# Reshaping a nanobody against a polymer-forming cytoskeletal protein

The target was a polymer-forming cytoskeletal protein from Nitrospirota.

Target sequence: MAETYQTGALQVSTAGLEEEGYQMYLGQKCRLSGVLKVQGMARIDGFVEGEIYGNDLIQVGKDGKLEATVKAKDIVAQGPLRGDFVALQKIQLLAPATLEGKIDAPVFLLEEGVFVNGLLKMGMVHPAVS

Starting nanobody, numbered sequentially along the chain: QLQLVESGGGLVQPGGSLRLSCEASGFTFSLYSMGWYRQAPGKQRELVAFILKNGSTIYADSVKGRFTISRDNAKNTVYLQMNSLRPEDTAIYYCATNPSRIVSLGPPYLYWGKGTPVTVSS

The predicted pose of the binder on its target:
Amino acid sequence: MAETYQTGALQVSTAGLEEEGYQMYLGQKCRLSGVLKVQGMARIDGFVEGEIYGNDLIQVGKDGKLEATVKAKDIVAQGPLRGDFVALQKIQLLAPATLEGKIDAPVFLLEEGVFVNGLLKMGMVHPAVS
Amino acid sequence: QLQLVESGGGLVQPGGSLRLSCEASGFTFSLYSMGWYRQAPGKQRELVAFILKNGSTIYADSVKGRFTISRDNAKNTVYLQMNSLRPEDTAIYYCATNPSRIVSLGPPYLYWGKGTPVTVSS
């Protein structure tokens, strides 16, 4: 089954997106398997497995979980991430996030308390000039 | 005075091993994340390995499986064990730390040591 849809599909409604400025909201009880394409900001508080393609921010709440290949402008996460993550601008992990897999972004920020077992395919890293 | 002093570099043949050490002083070592970066001639400095205070690690794709970062908080020291060395590993290796609460792996947020040269050559 390529997609698992639960009651959280109602939380993808326009009403939820408008309140938070998100174009897509996947609620805590939602599970999705397959390919998710988002234009605009997305908030994920449920489980996504498969592939996610966004052109703006993908924000994963502390109850959200991704086992996916993700491409977006920015990825900001508090929940567990497993897979390959590509961001055009930044990937930011906030506690208590965990990440296992590949990371490809020009900026990678880690809050204290995150756990990472990752492989970084770096954007440009310049030596500091004091 | 925050100081990072690297040692253990040198000349080694392809397939060989080296262990780099970085001794830190002037700050509470156990509260900070530590990393190793390298810069080959004519190239930009790149991340090799990074270790958080909780033991989490990040490695560059090019060194996974060959290099291991570790830390010893009692000795205020971070290590880089380099195995199966290749000529493309030739570079000056720099120890680095990030003094902020949000650990950035990018250069404007890192404090650097002076580096230790590593040459891998037949």
């Amino acid at each position: 089954m390529a997609e698992t849809y639960q009651t959280g599909a109602l939380q993808v409604s326009t009403a939820g997106l408008e309140e938070e400025g998100y174009q897509m909201y996947l609620g805590q009880k939602c599970r999705l398997s397959g390919v998710l394409k988002v234009q605009g900001m997305a908030r994920i508080d449920g489980f996504v497995e498969g592939e996610i393609y966004g052109n703006d921010l993908i924000q994963v709440g502390k109850d959200g979980k991704l086992e996916a290949t993700v491409k977006a402008k920015d990825i900001v996460a508090q929940g567990p991430l497993r897979g390959d993550f590509v961001a055009l601008q930044k990937i930011q992990l906030l506690a208590p996030a965990t990440l296992e897999g590949k990371i490809d972004a020009p900026v990678f920020l880690l809050e204290e308390g995150v756990f990472v077992n990752g492989l970084l395919k770096m954007g440009m890293v310049h030596p500091a000039v004091s | 005075q925050l100081q990072l002093v690297e040692s253990g570099g040198g000349l080694v043949q392809p397939g060989g091993s080296l262990r780099l050490s970085c001794e830190a002083s002037g700050f509470t070592f156990s509260l900070y994340s530590m990393g190793w970066y390298r810069q080959a001639p004519g190239k930009q400095r790149e991340l090799v390995a990074f270790i958080l205070k909780n033991g989490s690690t990040i490695y560059a794709d090019s060194v996974k499986g060959r290099f291991t970062i570790s830390r010893d908080n009692a000795k205020n020291t971070v290590y880089l064990q380099m195995n199966s060395l290749r000529p493309e590993d030739t570079a000056i290796y720099y120890c680095a730390t990030n003094p902020s609460r949000i650990v950035s792996l990018g250069p404007p947020y890192l404090y650097w040591g002076k580096g230790t040269p590593v040459t891998v050559s037949s």

All structures and changes in binding described here were predicted by a computer model, and none was measured experimentally.

## CDR2 and CDR3 around target residues 108 to 116

The first mutant combined K53R in CDR2 with S104V in CDR3, and it underperformed the starting nanobody in silico. Binder K53 had formed a salt bridge with target E112, while S104 had only grazed target F108 and L109. Arginine kept the positive charge, but the model could not place the mutant with confidence, so no new contacts explained the loss.

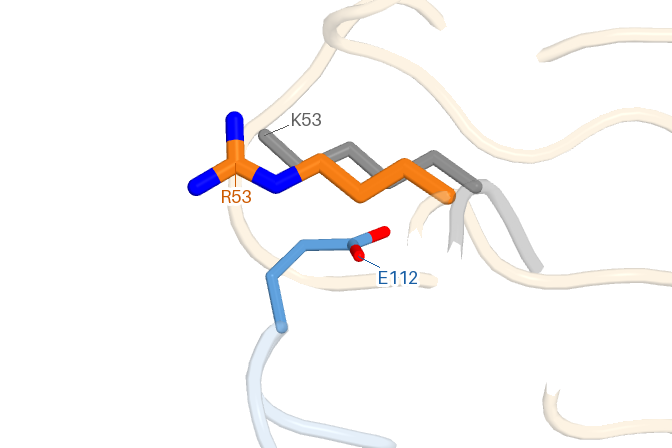
Replacement K53R beside target E112, with the old side chain in gray, the new one in orange and the target in blue. Here and below, any dashes link polar atoms that lie close in one sampled model; a bond that most other predictions lack is treated as absent in the text.

With L52V and S56F, predicted binding was weaker than at the start. Binder L52 had rested against target L110, and S56 had fitted against target F115 and V116, hydrogen bonding to the V116 backbone. No reliable complex emerged. Valine may have been too short, or phenylalanine too bulky for a site that had held a small hydroxyl group.

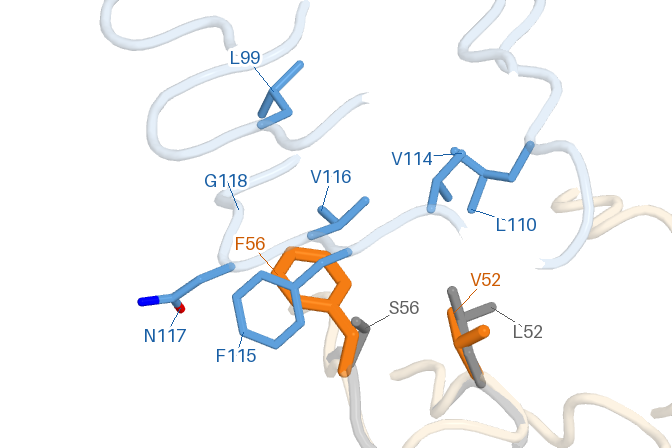
Replacements L52V and S56F, laid onto the earlier pose, near target L110, F115 and V116.

The CDR3 pair R101K and V103L was predicted to be deleterious. Binder V103 had met target L110 through both packing and a backbone hydrogen bond, while R101 had brushed target residues 110 to 112. The mutant's position was uncertain. Beta-branched residues such as valine favor an extended backbone, so leucine may have supported that pairing less well.

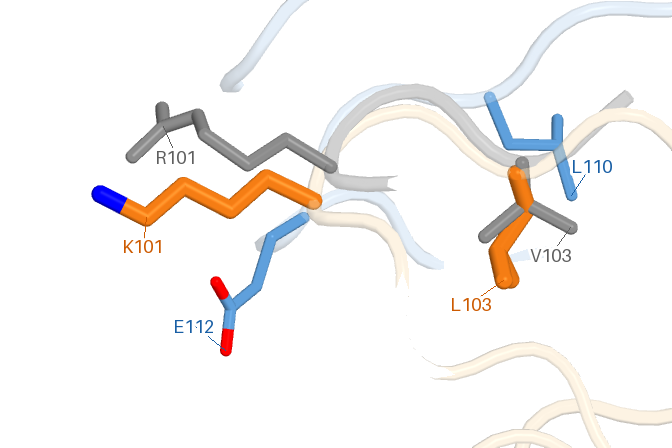
Replacements R101K and V103L with target L110 and E112.

A mutant carrying K53R and N54S was less likely to bind than the starting design, by the model. It altered both the lysine paired with target E112 and the asparagine that hydrogen bonded to the backbone of target V114. Serine might have been too short to make that bond, although there was no trustworthy structure in which to check.

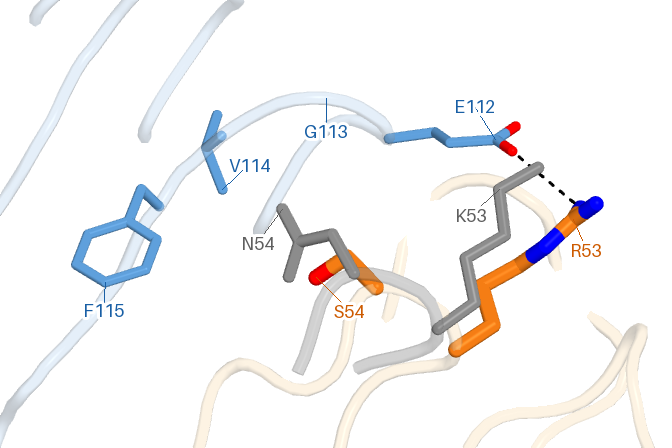
Replacements K53R and N54S along target E112 to F115.

## CDR3 along target residues 106 to 112

Together, P99L and G106N outperformed the start in silico, and this mutant became the current lead. Neither original residue had held a steady contact with the target. L99 still had none, but binder N106 hydrogen bonded to the backbone of target P106. That bond plausibly helped, although replacing a proline and a glycine could also have reshaped the loop. The gain came despite the loss of the salt bridge between binder K53 and target E112.

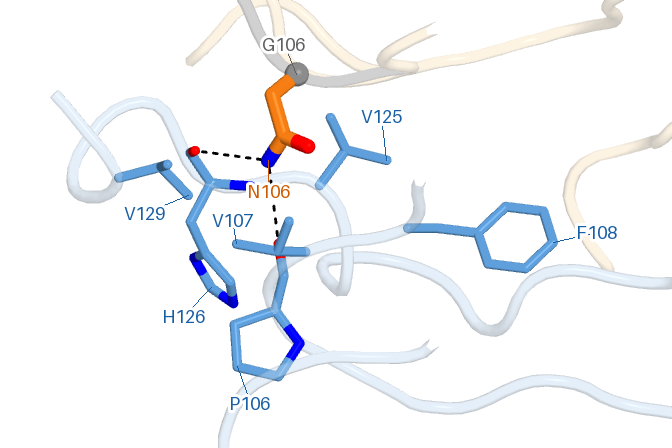
Replacement G106N among target P106, V107, F108, V125 and H126.

Adding V103I and S104N was predicted to be beneficial, and both were carried forward. Binder I103 kept the backbone hydrogen bond and packing with target L110, though not valine's packing with target E112. N104 settled against target L109, which serine had scarcely reached, while binder N106 lost its bond to target P106. The closer fit at 104 may have contributed, and isoleucine, unlike the leucine tried earlier, preserved beta branching at 103.

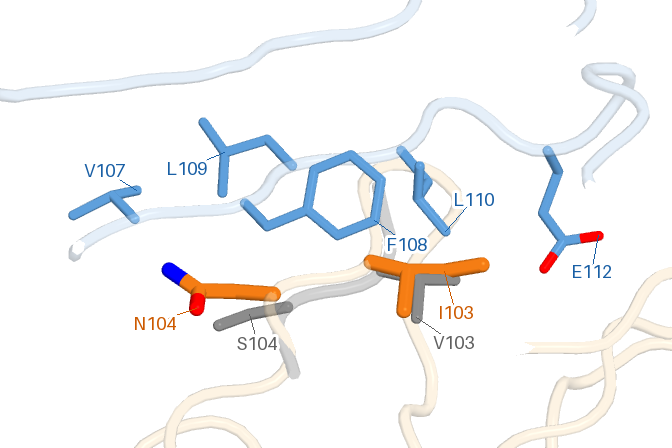
Replacements V103I and S104N beside target F108, L109, L110 and E112.

Predicted binding became much weaker with S33K in CDR1 and R101M in CDR3. In the current lead, binder S33 lay at the edge of target E112, and R101 shared a backbone hydrogen bond with that glutamate. The model found no convincing arrangement for the mutant. Methionine could in principle have made the same bond, so the lost arginine side chain or crowding by the new lysine were possible causes.

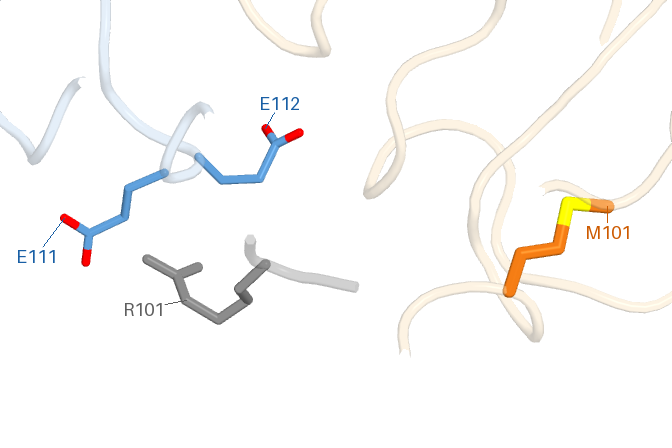
Replacement R101M, laid onto the earlier pose, with target E111 and E112.

## CDR2 along target residues 112 to 118

The mutant with N54D and T57I was far less likely to bind than the current lead, by the model. Binder N54 had contacted target F115 and hydrogen bonded to the V114 backbone, while the backbone of binder T57 had paired with target V116 and G118. The new contacts could not be established. Aspartate lacks asparagine's side-chain hydrogen bond donor, and its charge may also have been unwelcome near target E112.

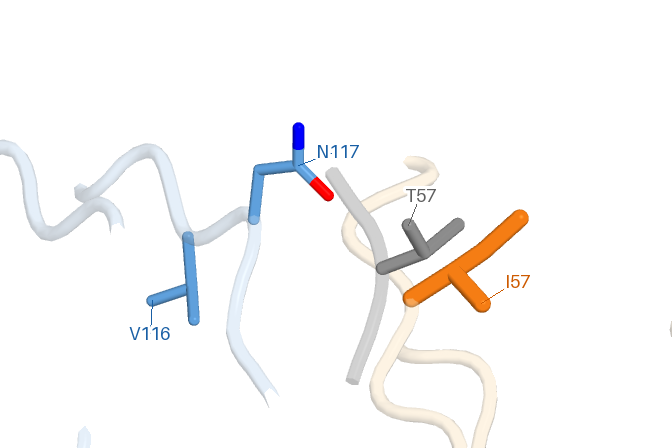
Replacement T57I next to target V116 and N117.

When T57I was paired with K53R instead, the mutant underperformed the current lead in silico. Binder R53 lay against target E112 as lysine had, I57 kept both backbone pairings, and N106 regained its bond to target P106. These contacts did not account for the decline. The milder loss did suggest that N54D had contributed to the preceding result.

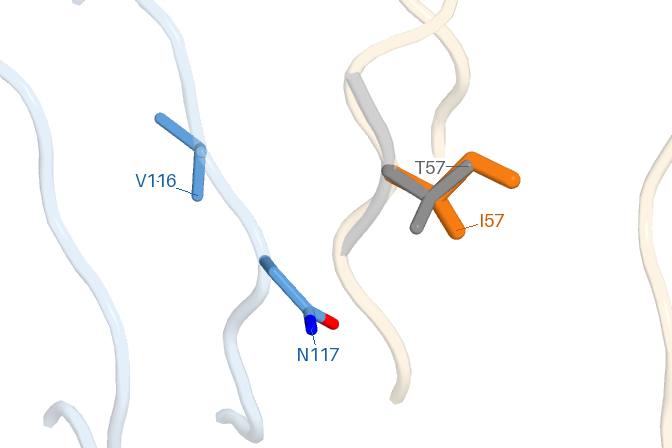
Replacement T57I with target V116 and N117.

## CDR3 positions 103 to 106 and CDR2 position 59

Restoring two starting residues through N104S and N106G was predicted to be strongly deleterious. Binder S104 gave up the packing against target L109, and I102 lost its contact with target E111. Position 106 made only glancing contacts, with target P106 and V107 before and H126 afterward. Binder K53 and R101 both gained salt bridges to target E112, which did not compensate. At least one of the asparagines therefore seemed important, perhaps for holding the loop's shape.

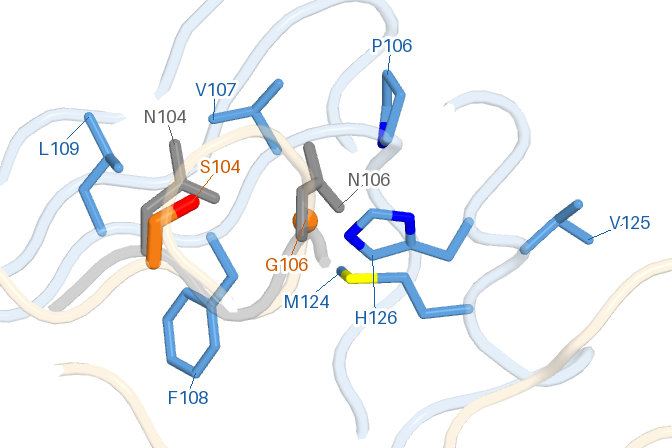
Replacements N104S and N106G near target P106, V107, F108, L109 and H126.

Y59W with N106H underperformed by a wide margin in silico. Binder W59 kept the backbone hydrogen bonds to target G118 and L120 and added packing along target N117 to L119. Binder H106 bonded to the backbone of target P106 and V107 and also pressed against target V125 and H126. Elsewhere, the salt bridge from binder K53 returned and binder I102 lost touch with target E111. The contacts offered no clear reason for so large a drop, a reminder that a fuller interface need not be predicted to bind better.

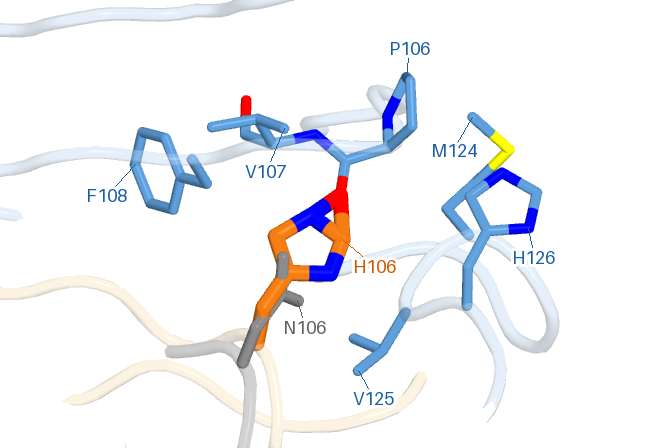
Replacement N106H among target P106, V107, V125 and H126.

The replacements I103V and N104V made predicted binding much weaker. Binder I103 had engaged target L110, and N104 had leaned on target L109, but the mutant could not be positioned reliably. Valine at 103 had made the L110 contacts in earlier designs, which cast some suspicion on valine at 104, also present in the first mutant. Neither replacement was tested alone.

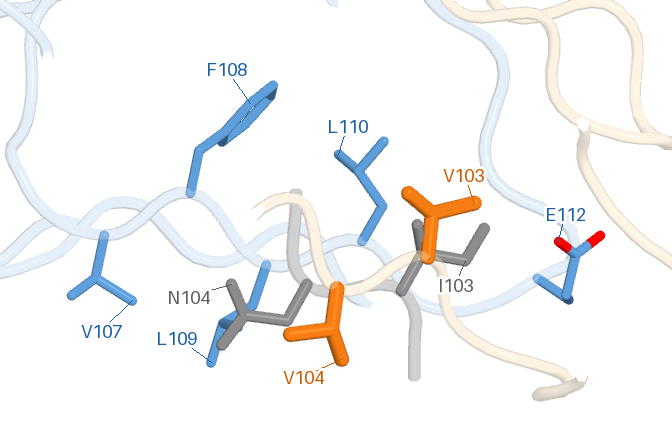
Replacements I103V and N104V, laid onto the earlier pose, beside target F108, L109 and L110.

## CDR2 positions 53 to 58 and the neighboring loops

K53S with T57W gave a mutant that was more likely to bind, by the model, and it became the current lead. Where lysine had simply lain against target E112, binder S53 hydrogen bonded to it through both backbone and side chain. W57 retained the backbone pairing with target V116 and G118, covered target N117 and G118, and hydrogen bonded to N117.

Target E112 also gained a backbone hydrogen bond from binder S33 and packing from binder R101, while binder I102 lost its contact with target E111. The small serine may have let the loops close around the glutamate, and the indole offered a broad surface with a hydrogen bond donor. Either replacement, or both, could have produced the gain.

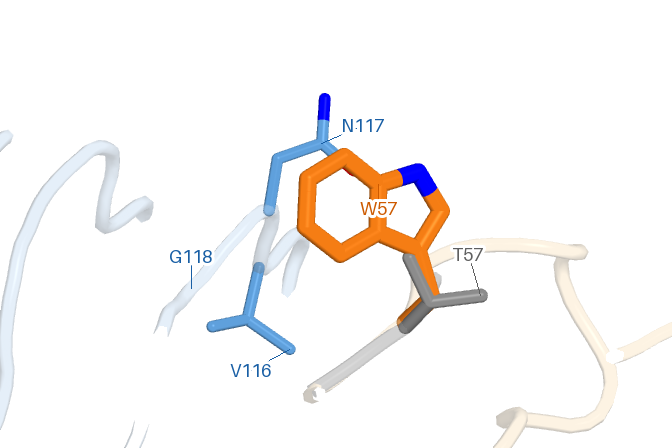
Replacement T57W against target V116, N117 and G118.

On this background, N54Y and N106M were predicted to be highly deleterious. Binder N54 had bonded to the backbone of target V114 and touched F115, while N106 now rested on target P127. The model gave no dependable binding geometry for the mutant. Both replacements exchanged a compact amide for a larger, more hydrophobic group, which may have disturbed local hydrogen bonding or loop conformation.

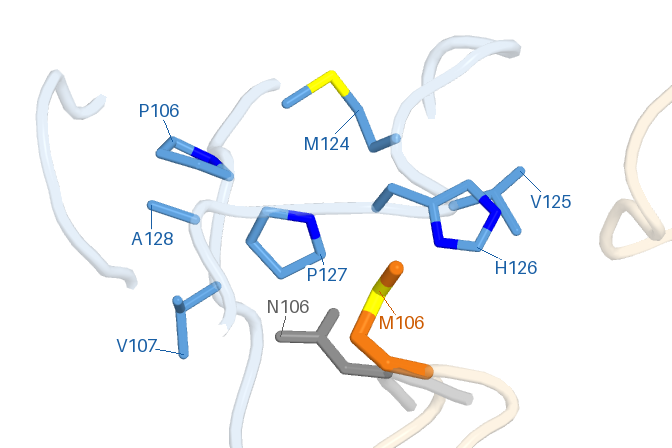
Replacement N106M near target P106, V107, H126 and P127.

Predicted binding was weaker for W57I with P108G than for the current lead. Binder I57 preserved the backbone bonds to target V116 and G118 but lost tryptophan's packing and its hydrogen bond to target N117. Binder P108 had skimmed target P127, whereas glycine made no lasting contact. The result fitted a useful role for the indole, though a more flexible CDR3 could also have mattered.

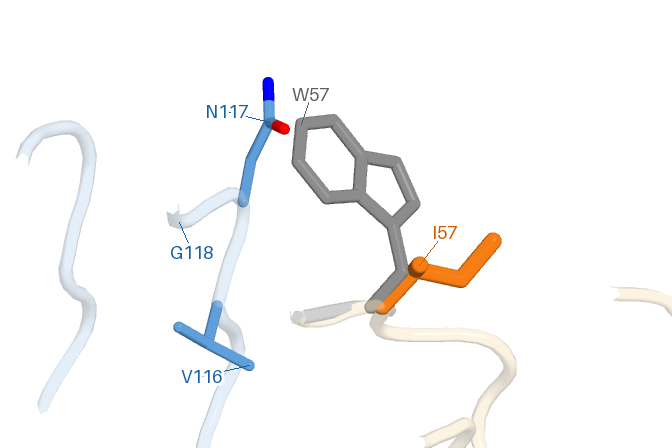
Replacement W57I beside target V116, N117 and G118.

The mutant bearing L31W and S56N greatly underperformed in silico. Binder position 31 remained at the fringe of target E112 with either side chain. N56 still lay against target F115 and V116 but lacked serine's hydrogen bond to the V116 backbone, and binder N54 lost its packing with F115. The visible changes thus centered on position 56, suggesting that serine's short reach suited this site.

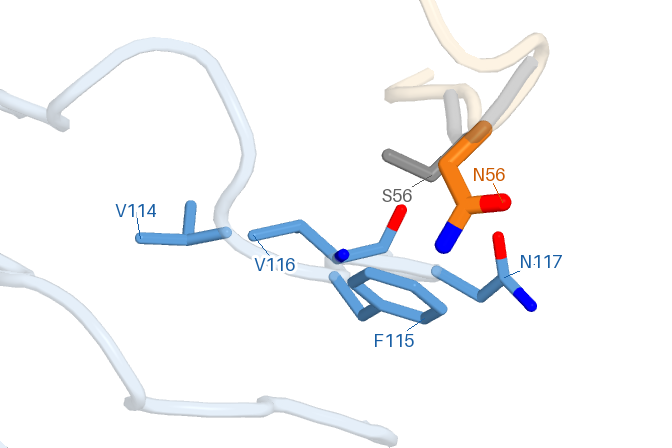
Replacement S56N along target V114 to N117.

With W57H and I58H, the nanobody was much less likely to bind, by the model. Binder W57 had spread over target N117 and G118, and I58 had packed against target F108 and V116. The mutant's placement was unresolved. Histidine offered less surface than tryptophan at 57 and was probably too polar for the hydrophobic neighbors of 58.

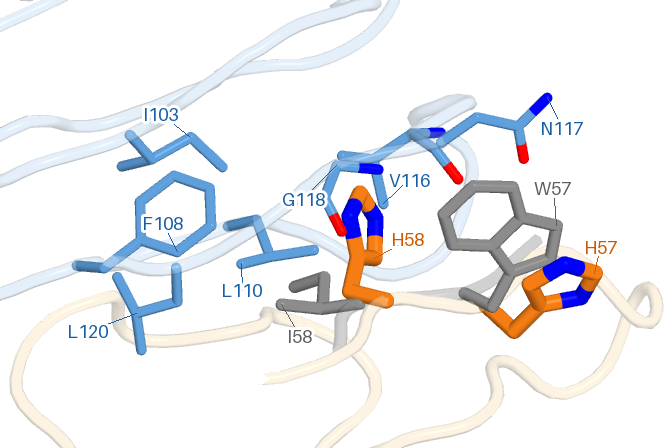
Replacements W57H and I58H, laid onto the earlier pose, with target F108, V116, N117 and G118.

## The whole interface

The best design overall carried K53S, T57W, P99L, V103I, S104N and G106N, and its predicted binding was far stronger than that of the starting nanobody. Its interface was modelled with confidence.

Final sequence: QLQLVESGGGLVQPGGSLRLSCEASGFTFSLYSMGWYRQAPGKQRELVAFILSNGSWIYADSVKGRFTISRDNAKNTVYLQMNSLRPEDTAIYYCATNLSRIINLNPPYLYWGKGTPVTVSS

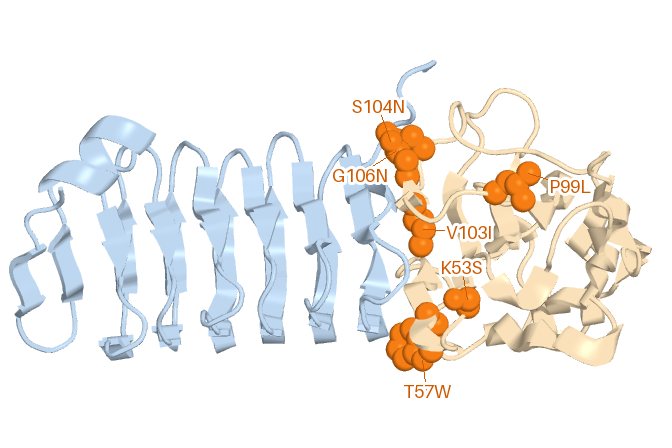
The final complex, with the target in pale blue, the binder in pale orange and the side chains that differ from the start as orange spheres.

The predictions favored a binder that paired its backbone with two stretches of the target. Binder residues 57, 59 and 61 hydrogen bonded along target V116, G118 and L120, while residues 101 and 103 paired with target E112 and L110. Hydrophobic side chains accompanied these bonds: binder L47 on target L120, L52 and I103 on target L110, and I58 and L105 on target F108.

In CDR2, the model preferred small polar residues at 53, 54 and 56, with serine facing target E112, asparagine the V114 backbone and serine the V116 backbone. Position 57 was best served by tryptophan over target N117. In CDR3, it favored arginine at 101, beta-branched isoleucine at 103 and asparagines at 104 and 106.

Because replacements always came in pairs, these preferences for single positions remained inferences. The predictions argued against replacing binder N54, enlarging S56, making I58 polar, or using arginine at 53, isoleucine at 57 or valine at 104. They also gave no reason to pursue salt bridges to target E112 for their own sake, since the best design held that glutamate through hydrogen bonds and packing.